# Redesigning a minibinder against a Piscirickettsia acyl-CoA N-acyltransferase

The starting design is a 63-residue helical minibinder that lays its first two helices against the target, an acyl-CoA N-acyltransferase from Piscirickettsia. Every structure and binding outcome here is a computational prediction, not a measurement.

Target sequence: MQTTIAPLERHKALTCERLMRQIPESFKNEVTINHYARHFEKMHILAAHTHQRIVGFMGLQQHAPITTEVALIAILKPYQQQGIGLSLIDAAEKYSRNIRHQYLVVKTPYDENNTPASQRIAERFYSKVGFAKLIDLPEIWAGQSGQLMLKKIMCQ

Starting design: MEKLSKEEMINLLRYFLAEKPEINGKPPDSEKMKKKLLEAANKYYKNEERRKEMKEILDEIFK

Predicted structure:
Amino acid sequence: MQTTIAPLERHKALTCERLMRQIPESFKNEVTINHYARHFEKMHILAAHTHQRIVGFMGLQQHAPITTEVALIAILKPYQQQGIGLSLIDAAEKYSRNIRHQYLVVKTPYDENNTPASQRIAERFYSKVGFAKLIDLPEIWAGQSGQLMLKKIMCQ
Amino acid sequence: MEKLSKEEMINLLRYFLAEKPEINGKPPDSEKMKKKLLEAANKYYKNEERRKEMKEILDEIFK
């Protein structure tokens, strides 16, 4: 299957919102979708195309020196577990290297005492593509615990 | 991986700790947050020198 990753430059919020609504198992309520939608126009958006259709995206933010945050990743369910997430991470590394950033960072849900296996899917993905835990972030998201994971961007 | 400099770690954590307050608009209690972060760091980092470094980082962030 051929997948192409390219920046999304037009209609970022509209396009990303439509994709999120097609993944109700991950994005279940309008409050969450609208929260991200307010930020999409300021993000660098990488879109994954298969057969000329957008099937996933990744939103990137640059709030800290030398570090790019992966704010979210969304991939339509029929296209999950086919390497598209890795392709998005590779493109994020290339983009971040070009702006002289040294790290990718992500926040994932994590509570060592009570995280259901279904909520660990994101942690397993990021670990598989080279992220490692940096520190737990207790009660940082409206009382929900999480962790910060980091990947060093390697020189080519 | 664990080769972030002290300054790099301070900058990174300041960014994530300065994110918007919870939905009700109240900022986190900074003494409570510092304590919880220090406890989490001590639980994760077992090397004594690394633990001291994390305390110094958190002291700087929350001063």

The binder's first helix runs from the target's His63–Ile66 loop across neighboring strands, where binder Phe16 meets target Val105, Lys107 and Leu148. Its second helix follows the target's Lys133–Glu139 stretch. Each round changes one binder residue in the parent sequence, meaning the best design so far.

## Round 1: Pro21

Q: Is the variant with alanine in place of Pro21 predicted to bind worse than the parent sequence?

A: No, far better, and it becomes the parent sequence. Neither residue keeps contact with the target, but the binder settles differently. Its Tyr15, Glu19 and Lys20 gain hydrogen bonds to target Gln61, His35 and the Glu139 backbone, respectively. Proline disrupts helical hydrogen bonding, so alanine probably lets the first helix present these neighbors better.

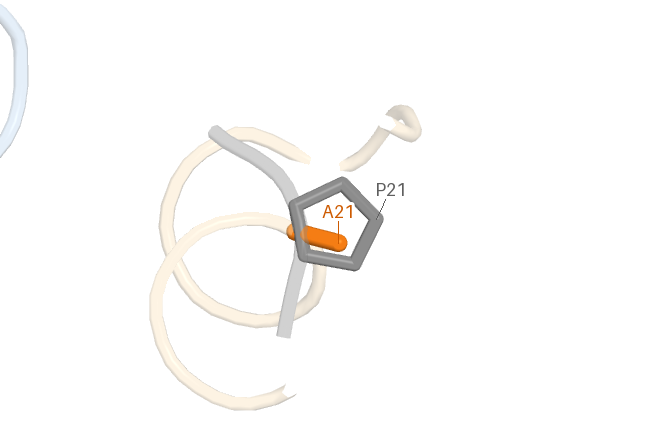
Alanine in place of Pro21, with the old side chain gray and the new one orange; target residues, blue in close-ups, are too distant to appear here. Only one of the repeated predictions is pictured each time, with dashes for its possible hydrogen bonds; some don't hold up in repeat predictions, and the text doesn't count them.

## Round 2: Glu19

Q: Is aspartate in place of Glu19 predicted to strengthen or weaken binding?

A: To weaken it. Aspartate keeps the hydrogen bond to target His35 and the salt bridge to target Lys107, but no longer rests against the histidine. Glutamate's extra carbon seems to matter, even though it brings the charge near target Glu69.

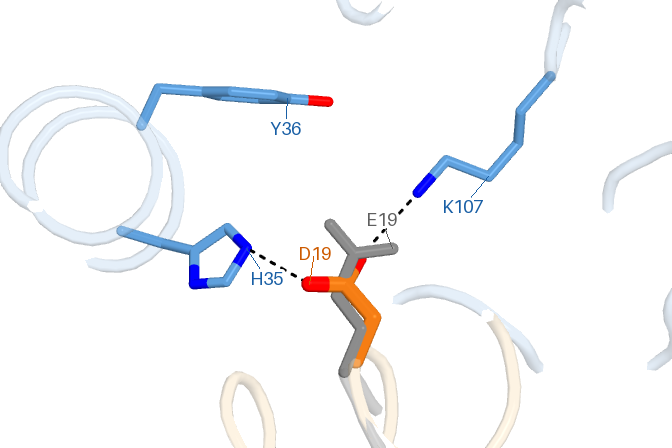
Aspartate in place of Glu19, with target His35, Tyr36 and Lys107.

## Round 3: Leu37

Q: With asparagine in place of Leu37, does the modelled binder attach better than before?

A: No, far less well. Leucine, on the second helix, lies against target Leu137 and Pro138, whereas asparagine only grazes that stretch. A polar amide is probably a poor partner for this greasy patch.

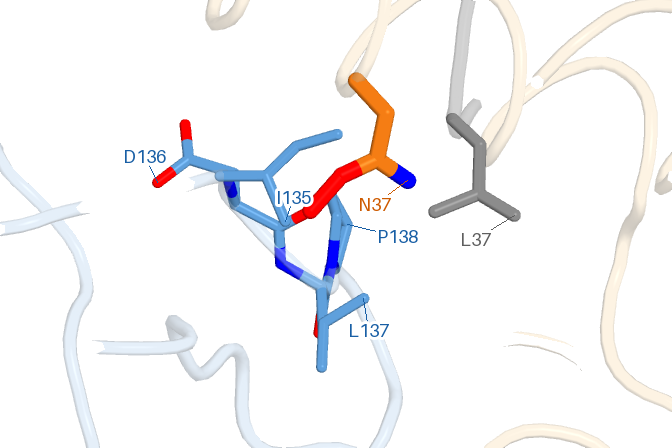
Asparagine in place of Leu37, with target Ile135, Asp136, Leu137 and Pro138.

## Round 4: Met9

Q: Is the variant with phenylalanine in place of Met9 predicted to bind worse?

A: No, it is about equivalent, so methionine stays. Both side chains reach from the first helix to target Leu134, and the ring apparently offers nothing extra.

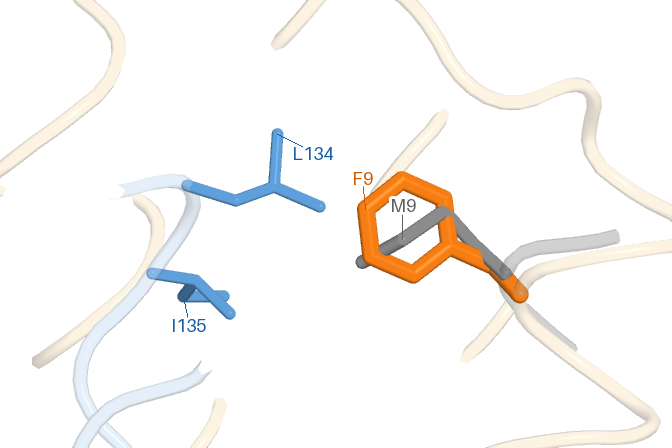
Phenylalanine in place of Met9, with target Leu134 and Ile135.

## Round 5: Ile23

Q: Should we expect glutamine in place of Ile23 to strengthen or weaken binding?

A: Expect it to weaken binding. Glutamine keeps isoleucine's contact with target His35 and adds a hydrogen bond to it, while binder Leu12 and Lys36 lose contacts elsewhere. A new hydrogen bond must repay the cost of shedding water, and this one may not.

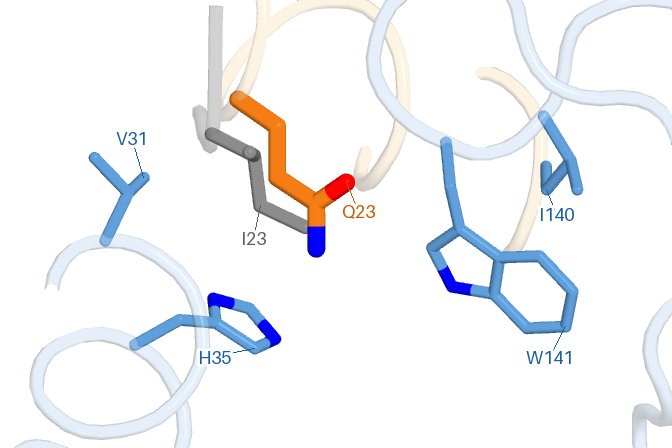
Glutamine in place of Ile23, with target Val31, His35, Ile140 and Trp141.

## Round 6: Glu8

Q: With lysine in place of Glu8, is the binder predicted to attach better?

A: No, less well. Both residues touch target Ile66, so the local contacts do not explain the drop. Elsewhere, binder Leu4 leaves target Leu134 and binder Lys36 stops resting on target Glu139, though other contacts form.

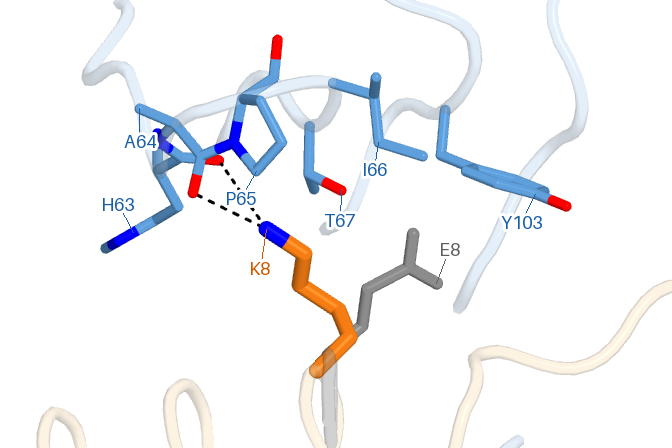
Lysine in place of Glu8, with target His63 through Thr67 and Tyr103.

## Round 7: Met9

Q: Is the variant with alanine in place of Met9 worse at binding in the model?

A: Yes, it is worse. Alanine falls short of target Leu134, which methionine and phenylalanine both reach. Together, these variants suggest that the position benefits from hydrophobic bulk.

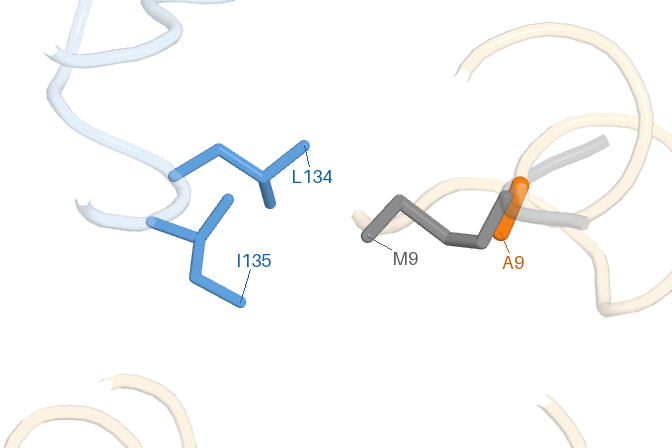
Alanine in place of Met9, with target Leu134 and Ile135.

## Round 8: Glu8

Q: Is leucine in place of Glu8 predicted to strengthen or weaken binding?

A: Neither; predicted binding stays about the same, and glutamate remains. Leucine extends the contact with target Ile66 to Ala64, Pro65 and Tyr103, while binder Leu12 trades target His63 for Ala64. Touching more of the target brings no advantage here, and a negative charge appears dispensable in this parent sequence.

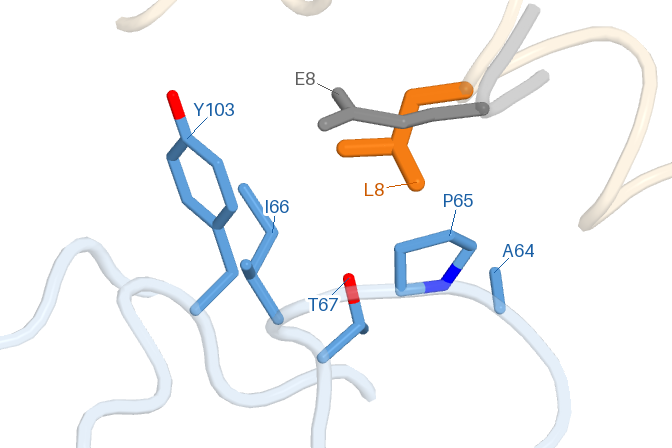
Leucine in place of Glu8, with target Ala64, Pro65, Ile66, Thr67 and Tyr103.

## Round 9: Leu13

Q: With threonine in place of Leu13, does the modelled binder attach better?

A: No, about as before, so leucine is kept. It only brushes target Leu137, and threonine makes no lasting contact. There seems to be little to lose at this spot on the first helix.

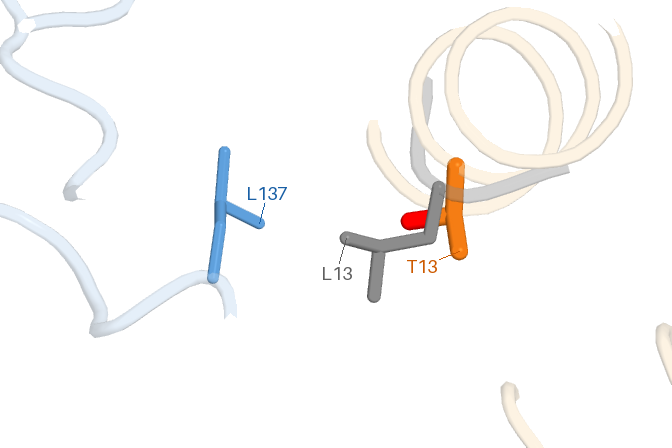
Threonine in place of Leu13, with target Leu137.

## Round 10: Asn11

Q: Is the variant with lysine in place of Asn11 predicted to bind worse?

A: No, better, and it is the new parent sequence. Asparagine just skims target Ala64, while lysine's longer chain lies along Ala64 and Pro65. One helical turn away, binder Glu8 gains hydrogen bonds to the backbone of target Ile66 and Thr67. A closer fit to this loop is the likely benefit.

Binder Met9 also loses contact with target Leu134, so that contact alone may not explain why bulk helps at position 9.

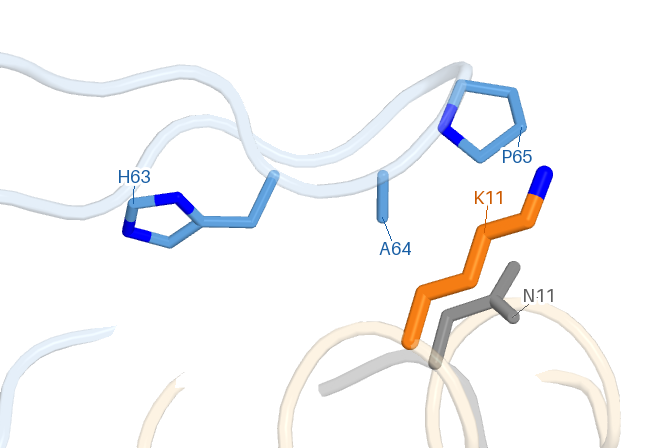
Lysine in place of Asn11, with target His63, Ala64 and Pro65.

## Round 11: Glu8

Q: Is phenylalanine in place of Glu8 expected to strengthen or weaken binding?

A: To weaken it. The ring meets target Tyr103 and Leu150 but gives up glutamate's hydrogen bonds to Ile66 and Thr67, and binder Lys11 slips off target Ala64. Those bonds may be what is missed. Leucine cannot make them either, but it was compared with a parent sequence that had not yet gained them.

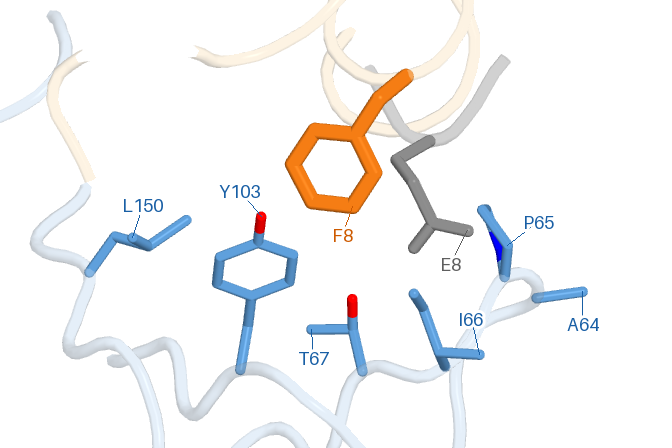
Phenylalanine in place of Glu8, with target Ala64 through Thr67, Tyr103 and Leu150.

## Round 12: Glu19

Q: With alanine in place of Glu19, is the binder predicted to attach better?

A: No, far less well. The salt bridge to target Lys107 and the hydrogen bond to target His35 both disappear, leaving only a faint touch on the histidine. Aspartate kept those bonds and cost less, suggesting that both the acidic group and its reach count.

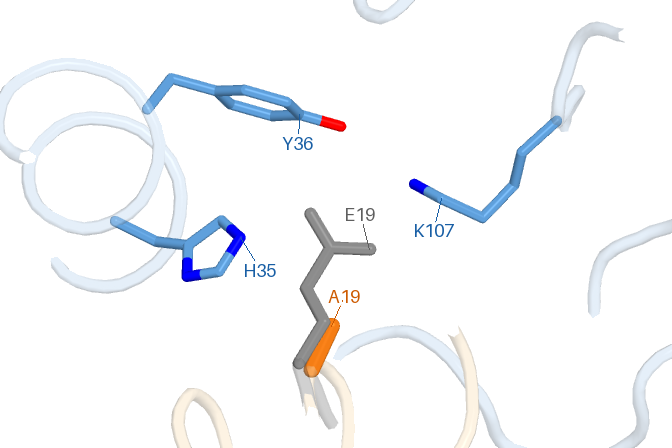
Alanine in place of Glu19, with target His35, Tyr36 and Lys107.

## Round 13: Leu13

Q: Is the variant with histidine in place of Leu13 worse at binding in the model?

A: No, it is about equivalent, and leucine stays. Histidine, like leucine, only grazes target Leu137. Together with threonine, it points to a tolerant position.

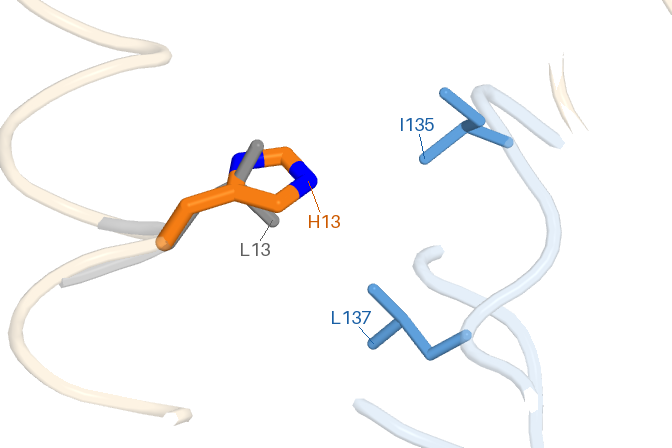
Histidine in place of Leu13, with target Ile135 and Leu137.

## Round 14: Asn24

Q: Is isoleucine in place of Asn24 predicted to strengthen or weaken binding?

A: Neither, so asparagine is retained. Isoleucine turns a glancing touch on target Ala142 into a fuller contact, but that small side chain probably offers too little surface to matter.

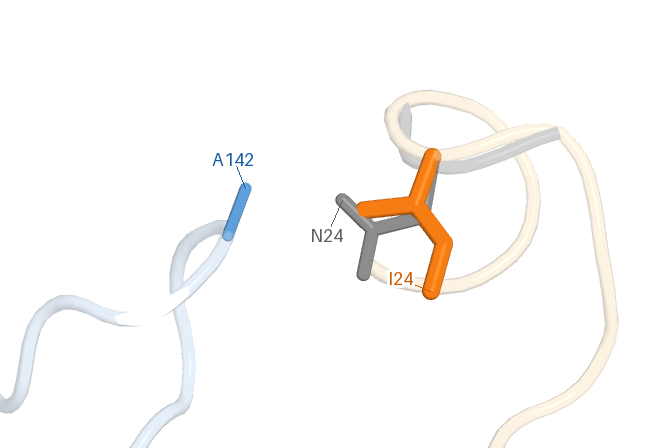
Isoleucine in place of Asn24, with target Ala142.

## Round 15: Tyr44

Q: With glutamate in place of Tyr44, does the modelled binder attach better?

A: No, about as before, and tyrosine stays. From the second helix, both residues lean on target Lys133. Tyrosine hydrogen-bonds to its backbone, whereas glutamate pairs with its charge, apparently an even trade.

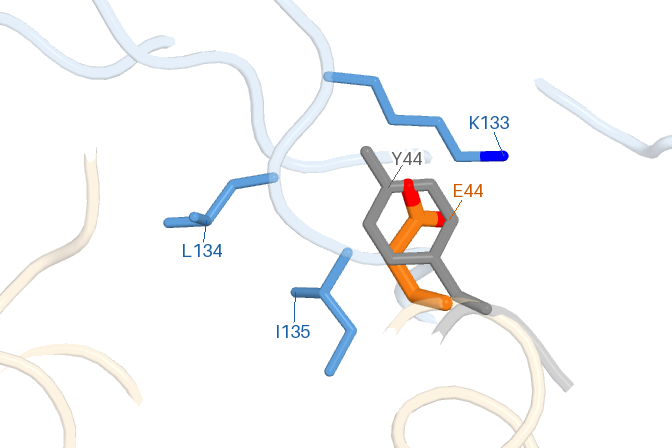
Glutamate in place of Tyr44, with target Lys133, Leu134 and Ile135.

## Round 16: Lys20

Q: Is the variant with arginine in place of Lys20 predicted to bind worse?

A: No, it is about equivalent, so lysine remains. Both long, basic side chains hydrogen-bond to the backbone of target Glu139 and lie against Ile140, evidently doing the same job.

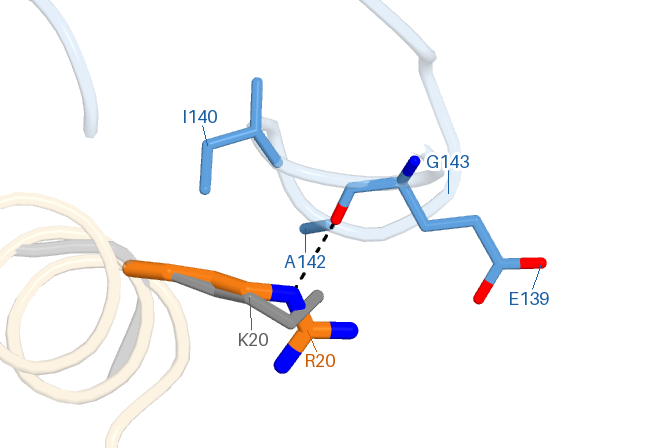
Arginine in place of Lys20, with target Glu139, Ile140, Ala142 and Gly143.

## What this target wants

The best design carries alanine in place of Pro21 and lysine in place of Asn11. It is predicted to bind far better than the starting design, with a confidently modelled interface.

Final design: MEKLSKEEMIKLLRYFLAEKAEINGKPPDSEKMKKKLLEAANKYYKNEERRKEMKEILDEIFK

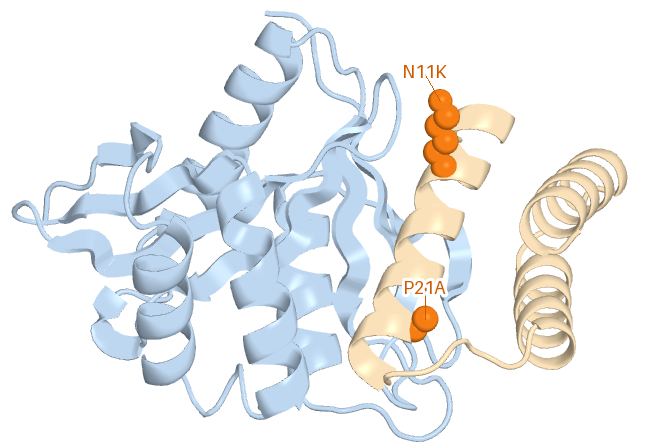
The final complex, with the target pale blue, the binder pale orange and the changed side chains as orange spheres.

The predictions most clearly favor glutamate at binder position 19, reaching target His35 and Lys107, leucine at 37 against the target's Pro138 patch, and alanine over proline at 21. They also favor lysine at 11 with glutamate at 8 along the target's Ala64–Thr67 loop, a large hydrophobic residue at 9, and isoleucine over glutamine at 23.

Binder Leu4, Leu12, Tyr15 and Phe16 supply much of the remaining modelled contact, though none was varied. Positions 13, 20, 24 and 44 tolerate the alternatives tried without a predicted gain.

For stronger predicted binding, avoid proline at 21, shorter side chains at 19, polar amides at 23 and 37, alanine at 9, and lysine or phenylalanine at 8.